The starting design was a 126-residue nanobody against PurS, a subunit of bacterial phosphoribosylformylglycinamidine synthase.

Target sequence: MPRVVVDVMPKPEILDPQGKAVQGALPRLGFSGVLDVRQGKRFELEVAEVSDAVLADVHRMAETLLSNPVIESFTVRVEDGQPA

Starting nanobody: QVQLVETGGGLVQPGGSLRLSCTASGFTNGFLVENWVRQAPGKGLEWLSGIIIFDNGIYYADSVKGRFTISRDNAKNTLYLQMNSLQPDDTAVYFCAKSLYLDPLRPFAIDNIDYWGQGTQVTVSS

This is the structural model for those sequences.
């Protein structure tokens, strides 16, 4: 089955509280050298076909359902299901 | 394997026209961005035009706007670039470039391009 991946991240100018919480915990756990942490969401959509209409629908759902366009941005990648 | 092959280049006089074609083979479904890019002798890559597939948005660099027209034929899996009013400084290797990736903030960033054709030479000379 073809797969379309939607990655959603907080916009760079928007505070990411979950990333900040992880960033703050790292020194106490012995991890050094991490200067920033940002956390997002990944959606892996298995689709019946990869057509222009399906891709337009995926883009629309990314804008309206999978992300909050005020505070988040997203990217779309089509994973070709070609055999290795 | 996806392969992109450009055709239609050649020698043309100033003011002339050429139509470039880019045919994709292999598993070619799912391109999100389709582009034309050129490289003049001794220079870097210059993005010329692109199509964002989901809404058929068409964009041009200022250097070619009004002279070049990008189009697609989905049935033939072919991308076209109609080049009119060609000038000597349009001499370059022209590449078809396509991506399975879309970042709406940087849709035509050259570093996001997944597949490049081998290029076709266009020479504009009297």
């Amino acid at each position: 089955m073809p797969r379309v991946v939607v990655d959603v991240m907080p916009k760079p100018e928007i505070l990411d509280p979950q990333g900040k919480a992880v960033q703050g915990a790292l020194p106490r756990l012995g991890f050094s050298g991490v200067l920033d942490v940002r956390q997002g969401k990944r959606f892996e959509l298995e689709v019946a076909e990869v057509s222009d209409a399906v891709l337009a629908d995926v883009h629309r759902m990314a804008e309206t359902l999978l992300s909050n366009p005020v505070i988040e941005s997203f990217t779309v990648r089509v994973e070709d299901g070609q055999p290795a | 394997q996806v392969q992109l092959v450009e055709t239609g280049g050649g020698l043309v006089q100033p003011g002339g026209s050429l139509r470039l074609s880019c045919t994709a083979s292999g598993f070619t479904n799912g391109f999100l961005v389709e582009n034309w890019v050129r490289q003049a002798p001794g220079k870097g890559l210059e993005w010329l035009s692109g199509i964002i597939i989901f809404d058929n948005g068409i964009y041009y660099a200022d250097s070619v706007k009004g002279r070049f027209t990008i189009s697609r034929d989905n049935a033939k899996n072919t991308l076209y670039l109609q080049m009119n009013s060609l000038q000597p400084d349009d001499t370059a290797v022209y590449f078809c470039a396509k991506s399975l990736y879309l970042d709406p903030l940087r849709p035509f960033a050259i570093d996001n391009i997944d597949y490049w054709g081998q290029g076709t030479q266009v020479t504009v000379s009297s």

All structures and outcomes here were computed rather than measured, so real binding may differ. Numbering runs sequentially along each chain and follows no antibody scheme.

The nanobody's CDR3 lay along a target strand, with L100 and L102 making backbone hydrogen bonds to target V78 and V76, and D114 forming a salt bridge with target R77. In CDR2, I53 and F54 leaned on the target helix carrying D52, A56 and H59. In CDR1, L32 bridged helix and strand, while F27 reached target Q82 in the C-terminal tail.

## Mutant 1: I53→L

In the I53→L mutant, predicted recognition of the target was poorer than at the start. I53 in CDR2 had rested against target D52, and with leucine the model found no reliable placement for the nanobody. The two side chains are the same size, so isoleucine's branching near the backbone may have mattered.

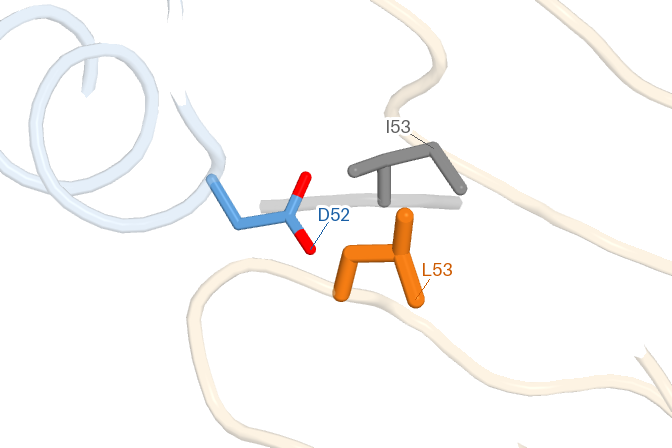
I53→L beside target D52, with the old side chain gray, the new one orange and target residues blue. The close-ups each come from a single predicted structure, whose polar contacts are dashed; the discussion ignores those that don't recur across predictions.

## Mutant 2: F27→L + L100→M

The model suggested that F27→L + L100→M did not affect recognition. Binder position 27 traded target Q82 for D80, while M100 kept both the packing and the backbone hydrogen bond with target V78. Both swaps preserved hydrophobic character, and neither was carried forward from this mutant.

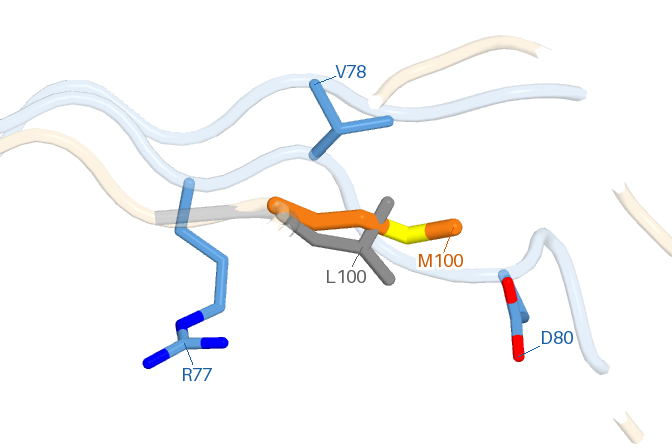
L100→M with target R77, V78 and D80.

## Mutant 3: N29→H

N29→H seemed to hurt predicted binding. N29 in CDR1 had only grazed target V50, and the histidine mutant could not be placed with confidence. The ring may have been too bulky there, but so slight a contact explains little.

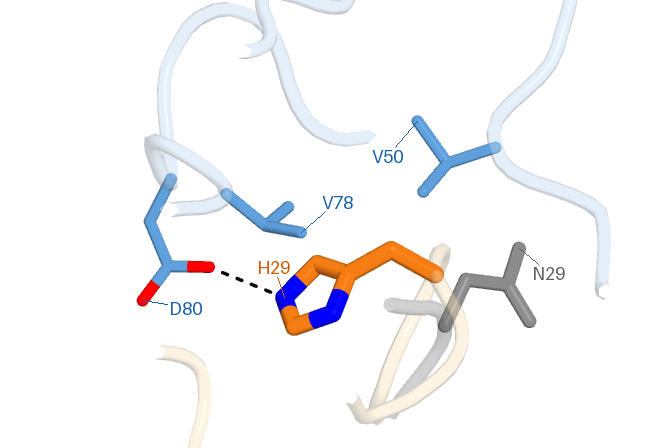
N29→H with target V50, V78 and D80.

## Mutant 4: N29→S

When N29→S went into the starting design, modelled binding was essentially unchanged. Serine brushed target V50 as asparagine had, and the hydrogen bond from framework N74 to target D52 disappeared at no evident cost. A small polar residue apparently fitted where histidine had not.

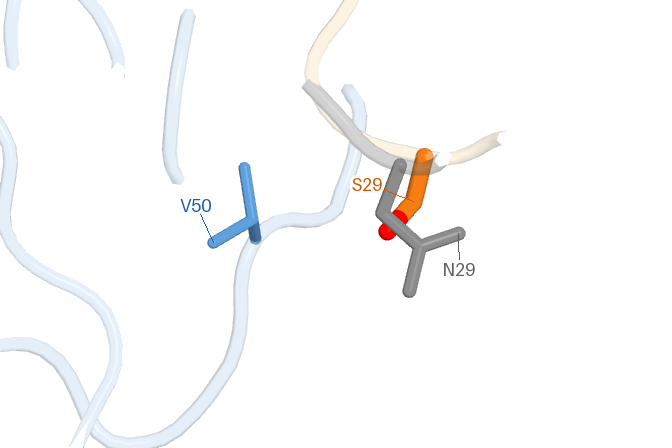
N29→S beside target V50.

## Mutant 5: G30→R + D103→Y

The G30→R + D103→Y mutant looked like a worse binder than the start in the prediction. Binder G30 had sat close to target V50, L55 and V78, and binder D103 against target T75. No dependable pose emerged afterwards. Either larger side chain could have crowded the interface, and this pair did not separate their effects.

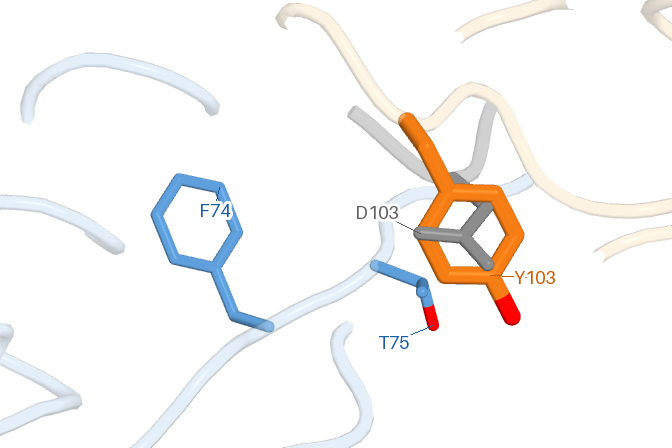
D103→Y with target F74 and T75.

## Mutant 6: F54→D

With F54→D, computed recognition was poorer. The CDR2 phenylalanine had covered A56 and H59 on the target helix, whereas aspartate left the complex uncertain. A short, charged side chain probably gave up that packing and was costly to shield from water.

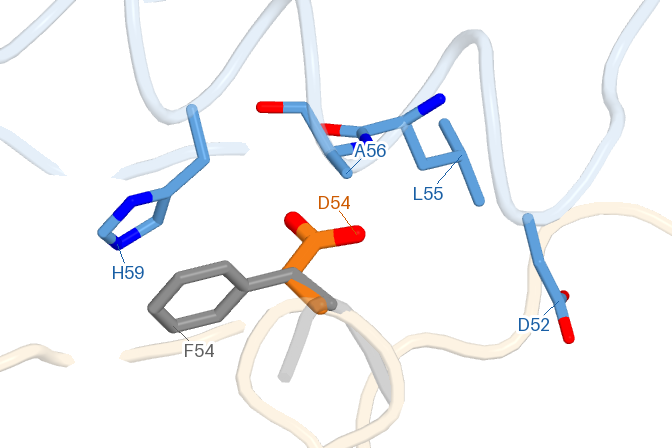
F54→D laid onto the earlier design's pose, with target D52, L55, A56 and H59.

## Mutant 7: F54→W

The model suggested that F54→W enhanced recognition. Where phenylalanine had touched only target A56 and H59, tryptophan spanned from L55 and H59 on the helix to F74 and V76 on the strand, and hydrogen-bonded to H59. The larger ring, with its NH donor, plausibly filled the space between them better. Although binder F27 lost its packing with target Q82, and binder I53 with target D52, this became the best design so far.

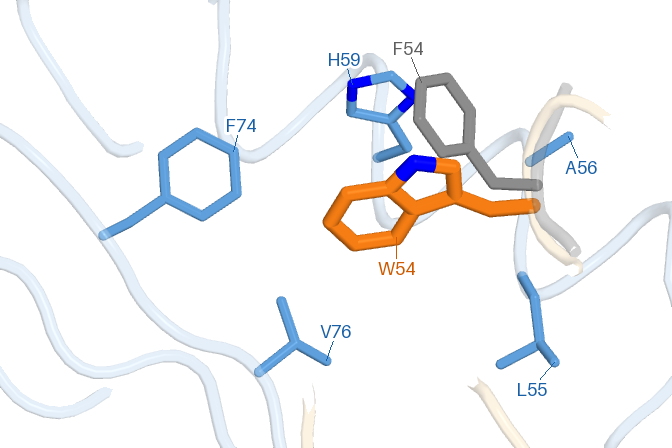
F54→W with target L55, A56, H59, F74 and V76.

## Mutant 8: P104→K

Added to the W54 design, P104→K seemed not to matter for predicted binding. Lysine kept proline's contact with target F74, adding a backbone hydrogen bond to it and a salt bridge to target E63. Binder L105 also picked up target P12 and S73, and W54 picked up target A56. Losing proline's rigidity may have offset these contacts, and the swap was set aside.

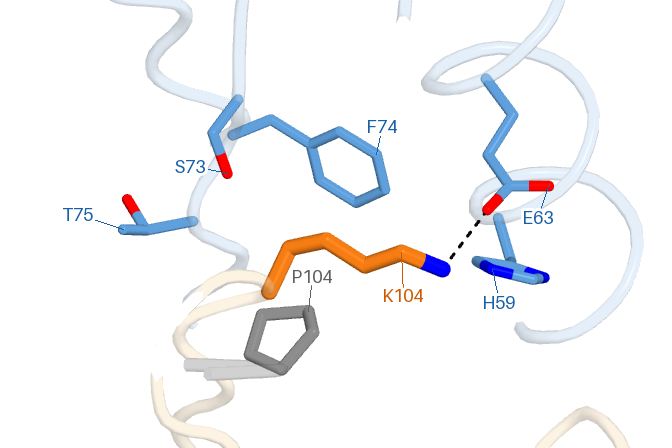
P104→K with target H59, E63, S73, F74 and T75.

## Mutant 9: Y115→F

When Y115→F was introduced into the best design so far, expected binding stayed about the same. Neither ring made a lasting target contact from this end of CDR3, so the hydroxyl was presumably dispensable.

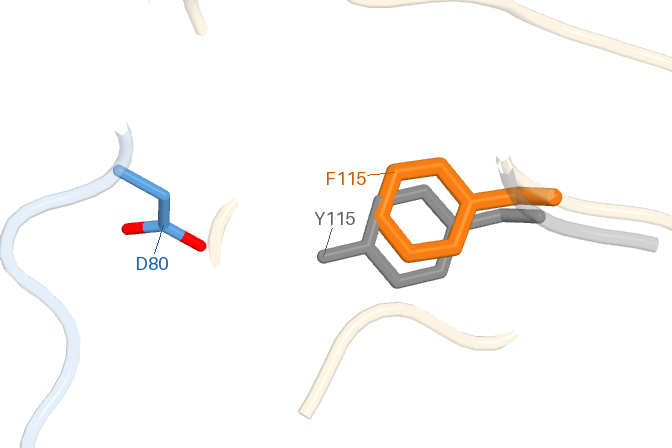
Y115→F with target D80.

## Mutant 10: D114→E

The D114→E mutant was modelled as neither a better nor a worse binder than the best design so far. Both acids formed the salt bridge with target R77, whose flexible side chain could probably accommodate the extra length.

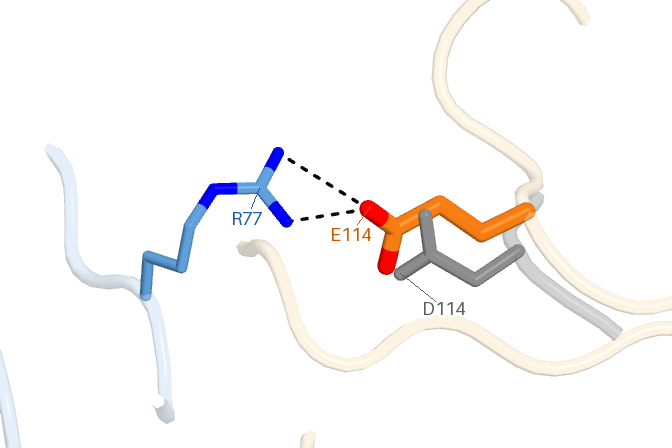
D114→E beside target R77.

## Mutant 11: L100→V

In the L100→V mutant, predicted recognition was intact. The shorter valine lost the packing against target V78 but kept the backbone hydrogen bond to it. Together with the earlier methionine, this suggested that the backbone did most of the work at this CDR3 position. Leucine stayed.

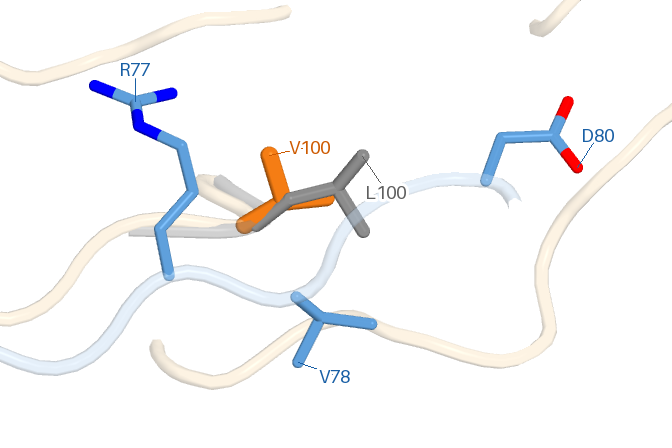
L100→V with target R77, V78 and D80.

## Mutant 12: W54→L

The model indicated that W54→L severely hindered recognition. Tryptophan had contacted target L55, H59, F74 and V76, and with leucine there was no convincing pose. Hydrophobicity alone seemed insufficient, since leucine has neither the broad ring nor a side-chain donor for target H59.

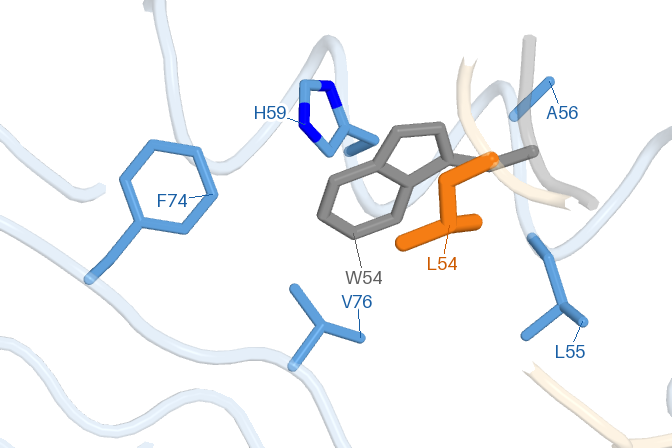
W54→L with target L55, A56, H59, F74 and V76.

## Mutant 13: F27→L

F27→L seemed to help predicted binding. In the W54 design, F27 had merely skimmed target D80, whereas leucine settled against target G81 and Q82. Its neighbour T28 gained hydrogen bonds to the backbone of target Q82 and packing with target A84, so the smaller side chain may have let the tail lie closer to CDR1.

The same swap had made no difference in mutant 2, alongside L100→M and without W54, so its benefit apparently depended on context. The best design so far now carried L27 and W54.

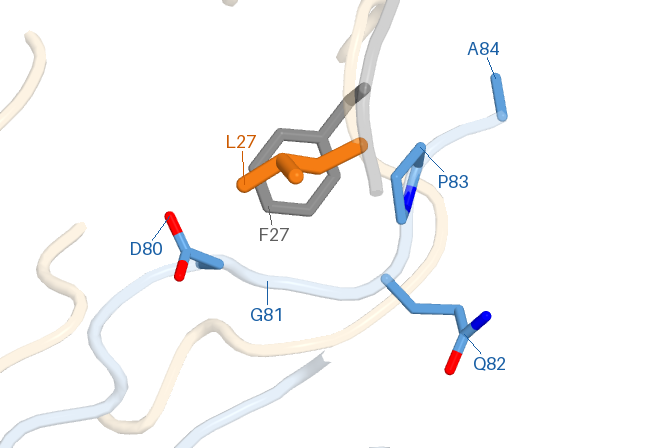
F27→L with target D80, G81, Q82, P83 and A84.

## Mutant 14: G30→M

When G30→M was added to that design, computed binding was greatly weakened. Glycine had lain just within reach of target V50, V78 and G81, and the methionine mutant had no trustworthy placement. As with the arginine in mutant 5, there may have been no room for a long side chain, or CDR1 may have needed glycine's backbone freedom.

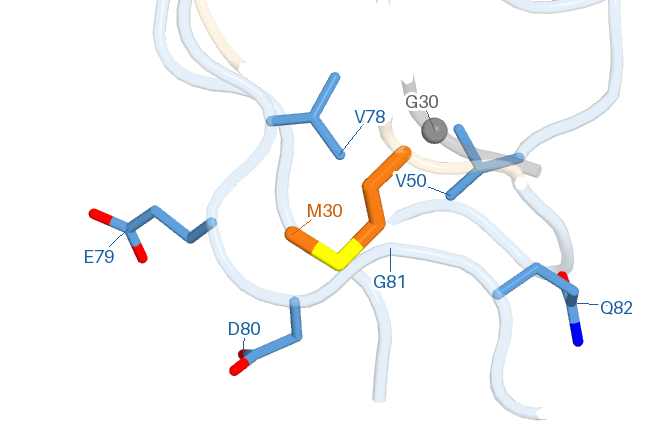
G30→M laid onto the earlier design's pose, with target V50 and V78 through Q82.

## Mutant 15: W54→L

With L27 now present, the W54→L mutant looked like a far worse binder in the model than the best design so far. Leucine still touched L55 and H59 on the target helix, but lost the H59 hydrogen bond and the contacts with target F74 and V76. That supported the idea that tryptophan's value lay in its reach and its polar NH.

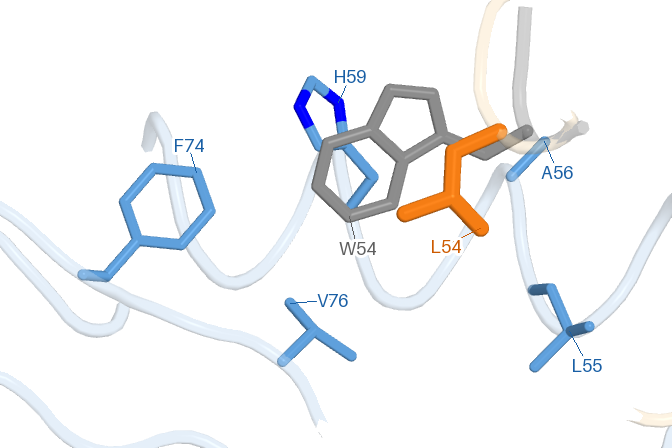
W54→L among target L55, A56, H59, F74 and V76.

## Mutant 16: Y101→W

In the Y101→W mutant, predicted recognition was much poorer. The CDR3 tyrosine had lain across target T75 and R77, which project from the same face of the strand. With tryptophan the model could not settle on a complex, perhaps because the wider ring disturbed the backbone pairing on either side.

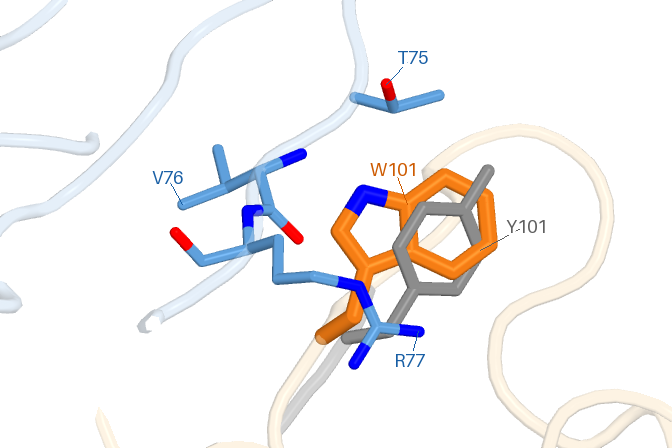
Y101→W laid onto the earlier design's pose, with target T75, V76 and R77.

## Mutant 17: L102→Y + P104→K

The model suggested that L102→Y + P104→K greatly enhanced recognition. L102 had offered only a backbone hydrogen bond to target V76; tyrosine kept it and added packing against target F74 and V76. K104 again paired with target E63 and bonded to the backbone of target F74. Elsewhere, binder N29 gained a hydrogen bond to target D52, binder L105 met target P12 and S73, and W54 gave up target L55 and F74.

P104→K alone had been neutral on an earlier background, which pointed to the tyrosine's extra hydrophobic coverage or to cooperation between the swaps. L102→Y was never tried alone, so the credit could not be divided. Both were kept.

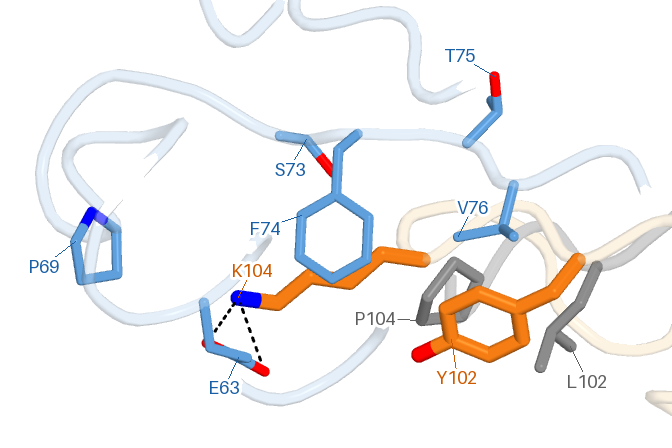
L102→Y + P104→K with target E63, P69 and S73 through V76.

## The best design and what the target wants

Mutant 17 was the best overall, carrying F27→L + F54→W + L102→Y + P104→K. It ranked far above the start in predicted binding, and its interface was modelled with confidence.

Final sequence: QVQLVETGGGLVQPGGSLRLSCTASGLTNGFLVENWVRQAPGKGLEWLSGIIIWDNGIYYADSVKGRFTISRDNAKNTLYLQMNSLQPDDTAVYFCAKSLYYDKLRPFAIDNIDYWGQGTQVTVSS

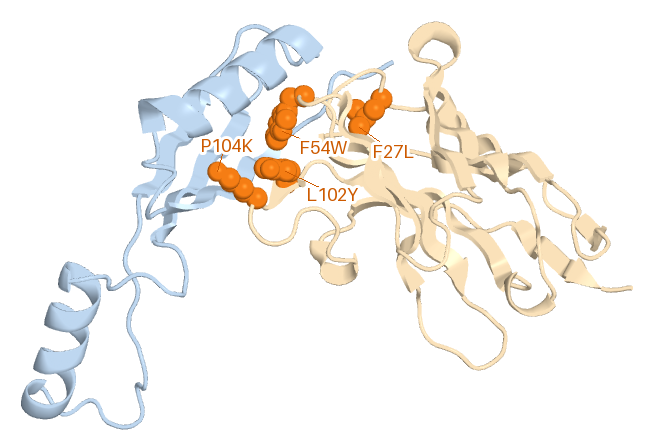
The whole final complex, with the target pale blue, the binder pale orange and side chains that differ from the start as orange spheres.

The predictions favored a CDR3 that paired its backbone with target F74, V76 and V78, with tyrosine at binder position 101 and the combination of Y102 and K104. Either acid at 114 served for target R77. In CDR2 they favored isoleucine at 53 and, most clearly, tryptophan at 54, reaching from the target helix to the strand. With W54 present, leucine at 27 suited the target's tail.

Binder positions 100 and 115 tolerated conservative swaps, and 29 accepted serine. The changes to avoid, by these predictions, were leucine or aspartate at 54, a long side chain at 30, histidine at 29, leucine at 53 and tryptophan at 101.